The target is the Sporulation initiation factor Spo0A C-terminal domain-containing protein from Bacillota.

Target sequence: MLSREKVEAVLFKMGMPANVKGFGYIVDCVLILEKDSKIKTTYLYFKVAQQNGTTGQRVERAIRHAFDIVRSCRGDYDVVNHYIGFINCANSPSLSMLTMKIREEALEVPEPQPEKKEENVITGITEDRLLELMRQAYTEFWADMIIRLKK

Starting minibinder sequence: SSAYFRREAVNFLAFAQRQLRRILAVARPEHEREAEQLIARARFLGRRARDHYGEDPDDNELFRENFGQFLIDLIPFLRRVAQ

Co-folded model of the target and the binder:
Amino acid sequence: MLSREKVEAVLFKMGMPANVKGFGYIVDCVLILEKDSKIKTTYLYFKVAQQNGTTGQRVERAIRHAFDIVRSCRGDYDVVNHYIGFINCANSPSLSMLTMKIREEALEVPEPQPEKKEENVITGITEDRLLELMRQAYTEFWADMIIRLKK
Amino acid sequence: SSAYFRREAVNFLAFAQRQLRRILAVARPEHEREAEQLIARARFLGRRARDHYGEDPDDNELFRENFGQFLIDLIPFLRRVAQ
């Protein structure tokens, strides 16, 4: 049987922040899916919502947000790709793949990694600021294309 | 407007994917993993921008934060590759 600590260790390895609500909800979902792999997704969220005093809609959103964070993380590509992939990014296939991959691993798990300082995530960034960063990035791509053409 | 931003983000992320694939094709070994991750992140963010941006303020805010982190990681990477 999977332990909560084993599932948490995998989420830490992927770079998932422990302080987002989706972290705990994903752990709960994986533990339920291990025991009942055919549970319908809406009922899965309902069970987790009842355990946590919230709604299935809020559970779905928090899980999606947590997965979005790790799929946007630098430096963890191989780990994220291994456990949840980048092909089908919906919650249900992500949770199913995660559950399957954890079950397939040997039970001799490395000690849980400490919570990553994985990012002081940018907060409060505006559309205008992002437009400016996009213009800067376009300039860097253009400079790279010029360098390649000189060869 | 949010519609203008969404369109610009979608266009940029499609462009970035194409250029990063060209960079990956000739990348030095030390840059290959980072290029692959940036391509995957750009593809993912592009789908989120097309499919979700503009509907829910909380989803919009998360997208902006994740896209901002992508851009902040991308710009120094491009400078390193140019060296």
């Amino acid at each position: 049987m999977l332990s909560r600590e084993k599932v948490e260790a995998v989420l830490f390895k992927m770079g998932m922040p422990a302080n987002v609500k989706g972290f705990g909800y994903i752990v709960d979902c994986v533990l339920i899916l291990e025991k009942d792999s055919k549970i319908k997704t809406t009922y899965l969220y309902f069970k987790v919502a009842q355990q946590n005093g919230t709604t299935g809609q809020r559970v779905e959103r928090a899980i999606r947000h947590a997965f979005d964070i790790v799929r946007s993380c630098r430096g963890d590509y191989d780990v994220v790709n291994h456990y949840i992939g980048f092909i089908n990014c919906a919650n249900s296939p992500s949770l199913s793949m995660l559950t399957m991959k954890i079950r397939e691993e040997a039970l001799e798990v490395p000690e849980p990694q400490p919570e990553k300082k994985e990012e002081n995530v940018i907060t409060g960034i505006t559309e205008d600021r992002l437009l400016e960063l996009m213009r800067q990035a376009y300039t860097e791509f253009w400079a790279d294309m010029i360098i390649r053409l000189k060869k | 407007s949010s519609a203008y931003f969404r369109r610009e983000a979608v266009n940029f992320l499609a462009f970035a994917q194409r250029q990063l694939r060209r960079i990956l094709a000739v990348a030095r070994p030390e840059h290959e993993r980072e290029a692959e991750q940036l391509i995957a992140r750009a593809r993912f963010l592009g789908r989120r921008a097309r499919d979700h941006y503009g509907e829910d303020p909380d989803d919009n805010e998360l997208f902006r934060e994740n896209f901002g982190q992508f851009l902040i990681d991308l710009i120094p990477f491009l400078r390193r590759v140019a060296q």

All structures and binding outcomes described here were predicted by computation rather than measured.

## Variant 1: position 52

Tyrosine in place of the binder's His52 left predicted affinity about the same. Histidine had no stable partner, whereas tyrosine hydrogen-bonded to target Glu127. The neighbouring binder Tyr53 lost its bond to that glutamate, suggesting an even exchange. The starting design remained the baseline.

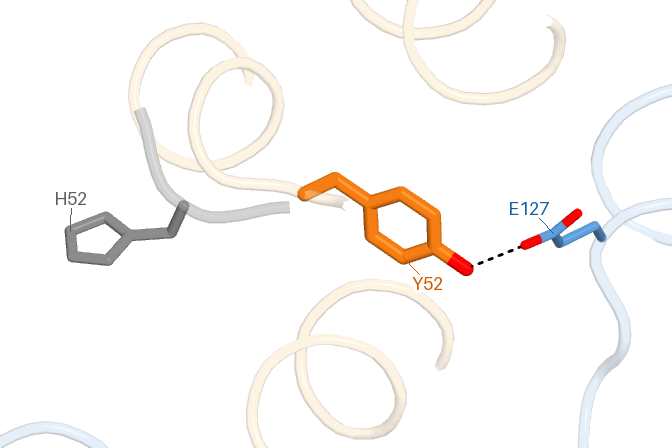
Tyrosine (orange) in place of His52 (gray, overlaid on the new pose), with target Glu127 (blue). Throughout, dashed lines are the polar contacts of just the one model drawn; only those that persist from model to model count as bonds in the text.

## Variant 2: positions 12, 62, 71, 79

With leucine in place of Phe12, tyrosine in place of both Leu62 and Arg79, and methionine in place of Leu71, predicted affinity decreased sharply. Leu12 reached target Met134 and Tyr138 but missed Ala137 and Phe141. Position 62 lost target His65, and position 79 its salt bridge to target Glu140, while Met71 kept leucine's partners. Several losses may have contributed.

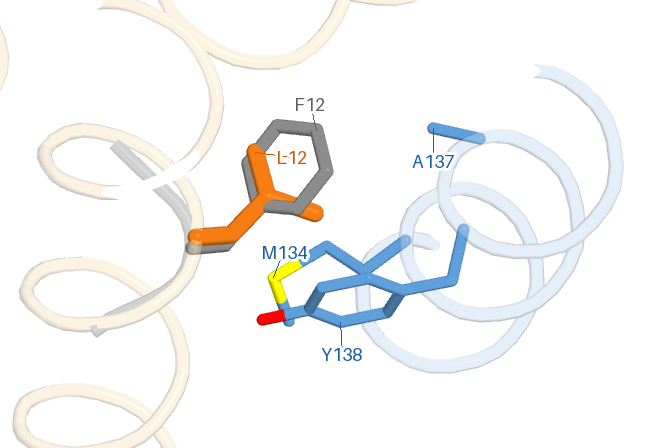
Leucine in place of Phe12, overlaid, with target Met134, Ala137 and Tyr138.

## Variant 3: positions 9, 37, 44, 59

A variant with proline in place of Ala9, arginine in place of Gln37, tyrosine in place of Phe44 and glutamate in place of Asp59 came out behind in the prediction. Arg37, Tyr44 and Glu59 added polar contacts with target Asp76, Asp68 and Arg61, respectively. These may have been outweighed by proline straining helix 1, or by binder Arg64 losing its bond to the target backbone.

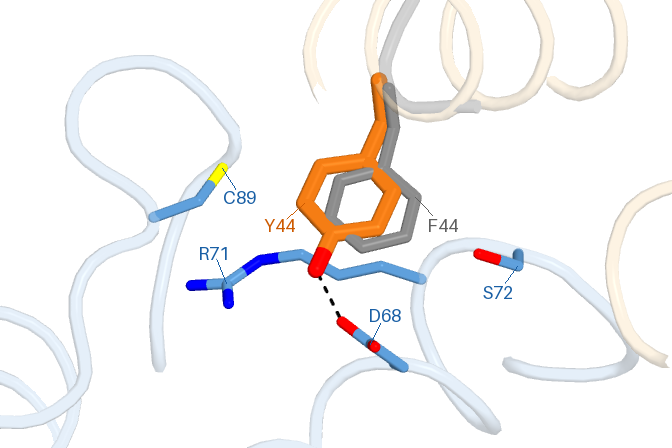
Tyrosine in place of Phe44, with target Asp68, Arg71, Ser72 and Cys89.

## Variant 4: positions 16, 58, 66, 71

Phenylalanine in place of Ala16, glutamine in place of Asp58, leucine in place of Asn66 and methionine in place of Leu71 made little difference to predicted affinity. The binder shifted: Leu66 left target Ser72 for target Ala9 and Phe12, and Phe16 reached target Ala137 and Tyr138. Other side chains lost target Phe141, perhaps cancelling the gains.

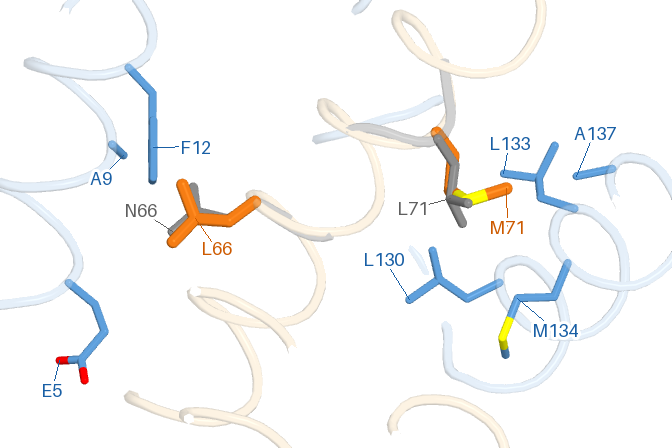
Methionine in place of Leu71 and leucine in place of Asn66, overlaid, with target Ala9, Phe12, Leu133 and Met134.

## Variant 5: positions 37, 47, 64, 73

The prediction stayed roughly level with valine in place of Gln37, methionine in place of Arg47, isoleucine in place of Arg64 and glutamate in place of Asp73. Hydrogen bonds to the target backbone at Phe86 and Ile125 disappeared, as did a salt bridge to target Arg74. New packing against target Cys73, Cys89 and Ile125 plausibly compensated.

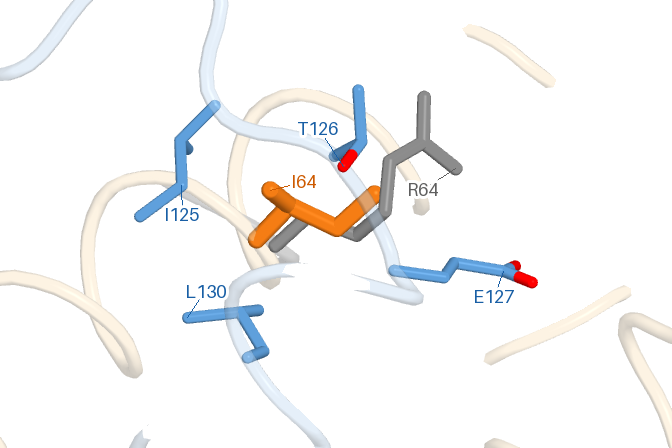
Isoleucine in place of Arg64, with target Ile125, Thr126, Glu127 and Leu130.

## Variant 6: position 78

Aspartate in place of Leu78 was predicted to destabilize the complex. This helix 3 leucine had rested against target Glu140 and Phe141. Aspartate kept only Phe141, which binder Phe12, Phe15 and Ala16 no longer reached. A negative charge probably fits poorly between a glutamate and a hydrophobic ring.

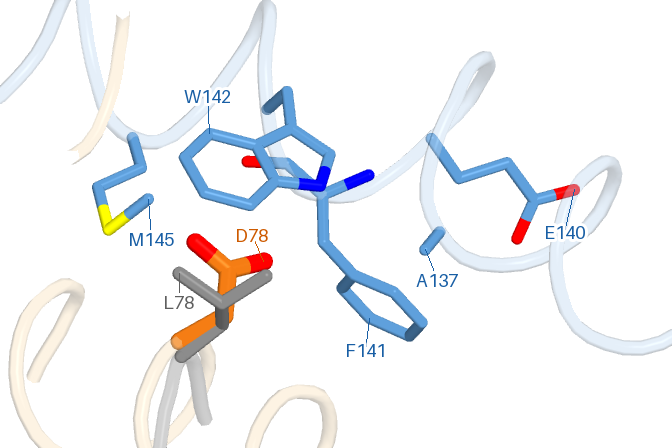
Aspartate in place of Leu78, with target Glu140, Phe141, Trp142 and Met145.

## Variant 7: positions 12, 19, 33, 43

With alanine in place of Phe12, leucine in place of Gln19, tryptophan in place of Arg33 and lysine in place of Arg43, the modelled interface deteriorated severely. The binder could not be placed reliably. Removing Phe12's ring from its hydrophobic patch and Arg33's salt bridge to target Asp78 are both possible causes.

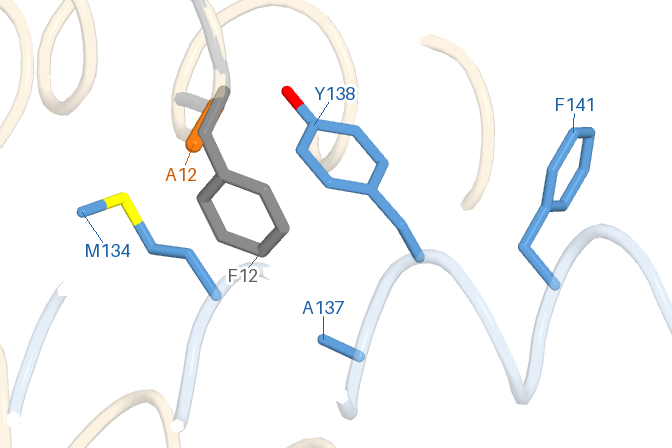
Alanine in place of Phe12, with target Met134, Ala137, Tyr138 and Phe141.

## Variant 8: positions 43, 62, 71, 74

Proline in place of Arg43, methionine in place of both Leu62 and Leu74, and lysine in place of Leu71 greatly decreased predicted affinity. No dependable binding arrangement emerged. Leu71 had lain against target Leu133 and Met134, a nonpolar surface unlikely to suit lysine, and proline may have distorted helix 2.

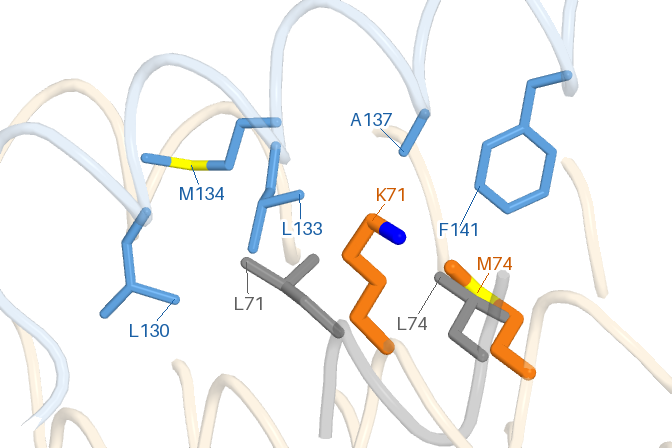
Lysine in place of Leu71 and methionine in place of Leu74, with target Leu133, Met134 and Phe141.

## Variant 9: positions 5, 12, 41, 66

The combination of tyrosine in place of Phe5, leucine in place of both Phe12 and Asn66, and tryptophan in place of Arg41 came out far behind in the prediction. Its placement was too uncertain to assign contacts. The phenylalanines had covered the target helix from Glu127 to Phe141, so altering both may have been costly, as may losing Arg41's bond to target Ser72.

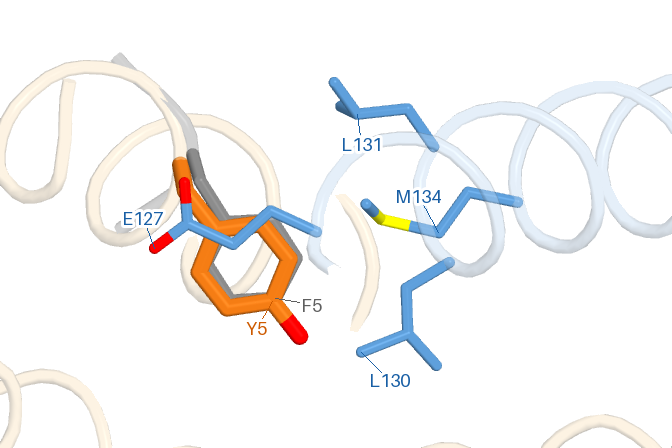
Tyrosine in place of Phe5, overlaid on the earlier pose, with target Glu127, Leu130, Leu131 and Met134.

## Variant 10: position 44

Glycine in place of Phe44 increased predicted affinity. The helix 2 ring had contacted target Asp68, Arg71 and Cys89, whereas glycine only grazed Ser72 and Cys73. Binder Arg41 and Arg47 also lost bonds to the target backbone. These losses do not explain the gain, although removing bulk may have let the helix settle differently. This variant became the baseline.

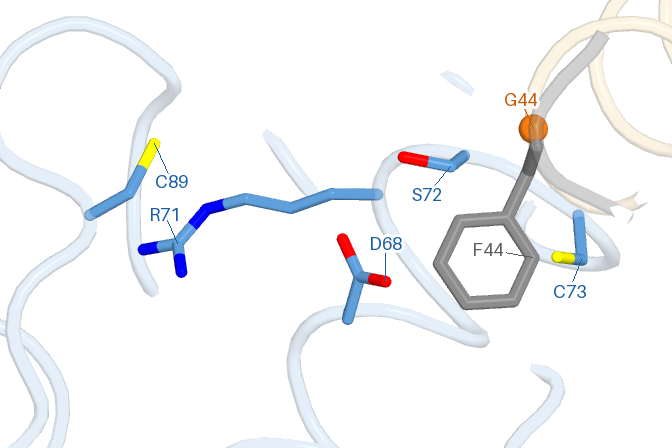
Glycine in place of Phe44, with target Asp68, Arg71, Ser72, Cys73 and Cys89.

## Variant 11: positions 12, 48, 56, 58

With threonine in place of Phe12, tryptophan in place of Arg48, glycine in place of Asp56 and tyrosine in place of Asp58, the modelled interface improved. Arg48 had contacted target His65 and Ile69, and the broad tryptophan covered both plus Ser72. Thr12 packed less widely but hydrogen-bonded to target Tyr138. These gains may have outweighed losing Asp56's salt bridge to target Arg61; Tyr58 made little contact. All four changes were carried forward.

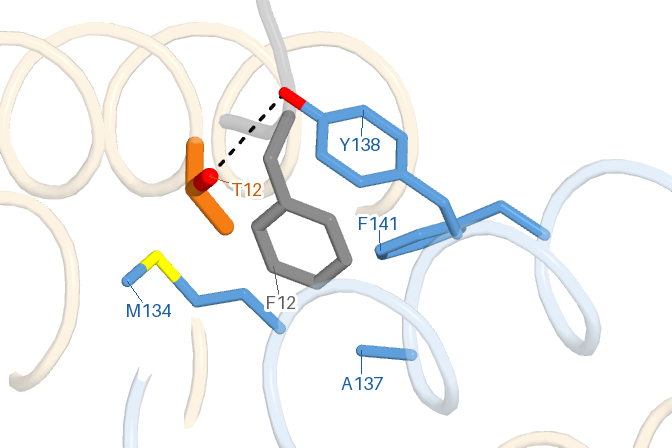
Threonine in place of Phe12, with target Met134, Ala137, Tyr138 and Phe141.

## Variant 12: positions 12, 40, 52, 58

Phenylalanine in place of Thr12, histidine in place of Ala40, tyrosine in place of His52 and aspartate in place of Tyr58 were together predicted to stabilize the complex. The restored ring regained target Ala137 and Phe141, while His40 and Tyr52 hydrogen-bonded to the target backbone at Arg71 and Arg61, respectively. Tyr52 thus had a different partner than in variant 1, though its contribution was not isolated. All four changes entered the baseline.

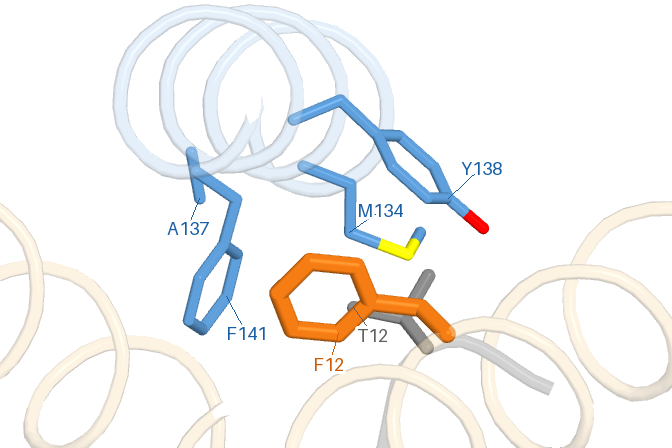
Phenylalanine in place of Thr12, with target Met134, Ala137, Tyr138 and Phe141.

## Variant 13: position 59

Asparagine in place of Asp59, in helix 3, decreased predicted affinity. Both side chains hydrogen-bonded to target His65, and only a distant contact between binder Ile75 and target Glu140 was lost. The contacts explain little, but negative charge may suit a region bearing target Arg61 and Arg64.

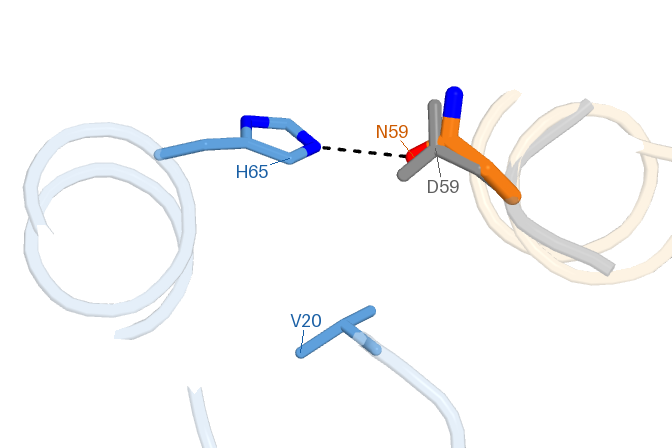
Asparagine in place of Asp59, with target Val20 and His65.

## Variant 14: positions 41, 55, 69, 75

With glutamine in place of Arg41, proline in place of Glu55, glutamate in place of Gln69 and phenylalanine in place of Ile75, the modelled interface deteriorated markedly. The bulkier Phe75 found no new partners, the binder loop lost Glu55's salt bridge to target Arg61, and binder His40 lost its bond to target Arg71. New packing by Gln41 and Glu69 apparently could not compensate.

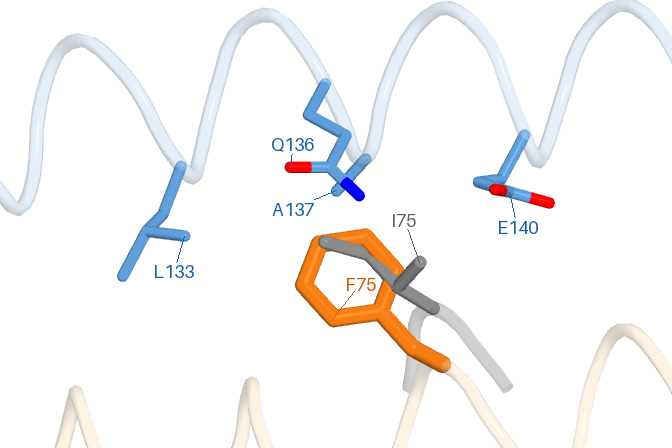
Phenylalanine in place of Ile75, with target Leu133, Gln136, Ala137 and Glu140.

## Variant 15: positions 19, 56, 66, 67

A variant with alanine in place of Gln19, aspartate in place of both Gly56 and Asn66, and leucine in place of Phe67 came out ahead in the prediction. Asp56 formed a salt bridge with target Lys21, while binder Asp66 and Glu65 paired with target Arg74. Ala19 retained target Phe141, and Leu67 kept target Leu130 but lost Met134. Charge pairing is a plausible explanation, although it was not tested separately. This became the baseline.

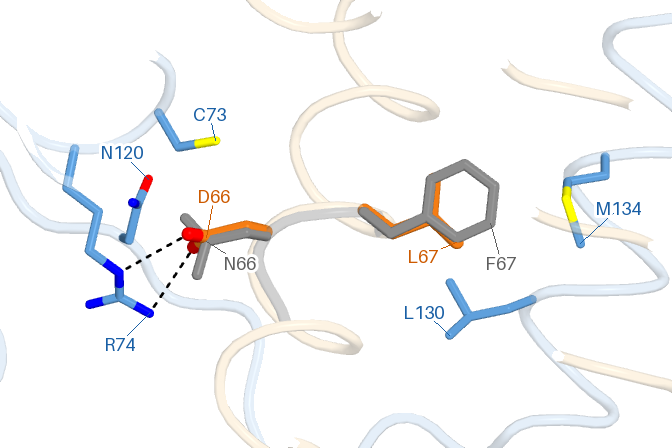
Aspartate in place of Asn66 and leucine in place of Phe67, with target Arg74, Leu130 and Met134.

## Variant 16: position 16

Leucine in place of Ala16 left predicted affinity essentially unchanged. Unlike alanine, leucine did not hold target Phe141, and binder Phe12 and Leu20 lost it too. New contacts from the end of helix 3 to target Asp144 and Arg148 may have balanced this. The change was not kept.

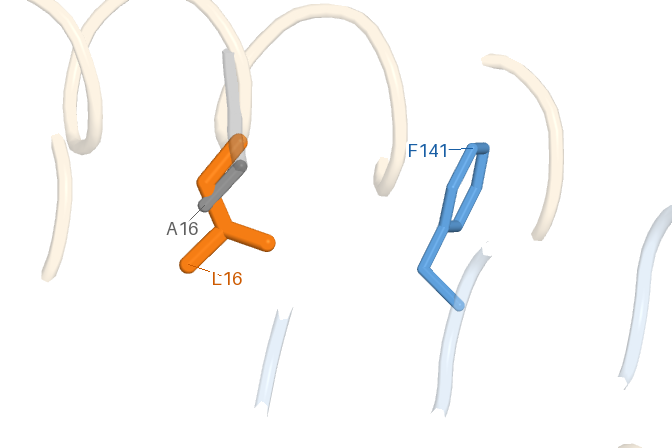
Leucine in place of Ala16, with target Phe141.

## What the predictions favor

The best design was variant 15, which built on variants 10, 11 and 12 and came out far ahead of the start in the prediction.

Final sequence: SSAYFRREAVNFLAFAQRALRRILAVARPEHEREAEQLIHRARGLGRWARDYYGEDPDDNELFREDLGQFLIDLIPFLRRVAQ

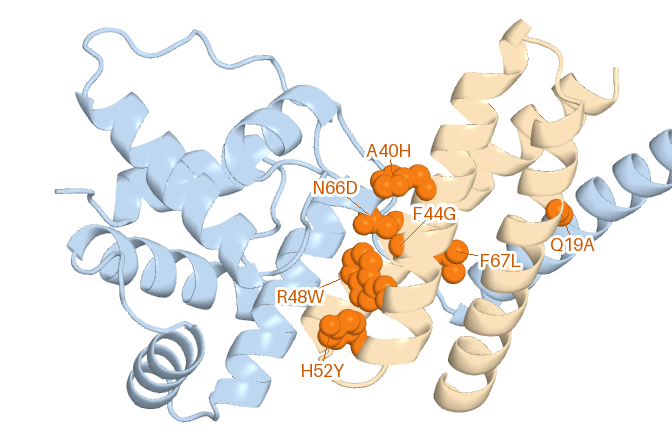
The final complex, with the target pale blue, the binder pale orange and side chains differing from the start as orange spheres.

The predictions favor a hydrophobic binder face along the target helix from Leu130 to Phe141, supplied by Phe5, Phe12 and Phe15 in helix 1 and Leu71, Leu74, Ile75 and Leu78 in helix 3. At position 12, phenylalanine packed most widely, although threonine was tolerated alongside other changes.

Against target residues 61 to 73, they favor glycine over phenylalanine at binder position 44, accompanied by rings able to hydrogen-bond at 40, 48 and 52. Acidic binder residues at 55, 56, 59, 65 and 66 complement target Lys21, Arg61, His65 and Arg74.

Single changes argue against aspartate at binder position 78 and against neutralizing Asp59. Less certainly, the combined changes discourage proline within helices, lysine at 71, alanine or leucine at 12, and removing the salt bridges made by Glu55 and Arg79.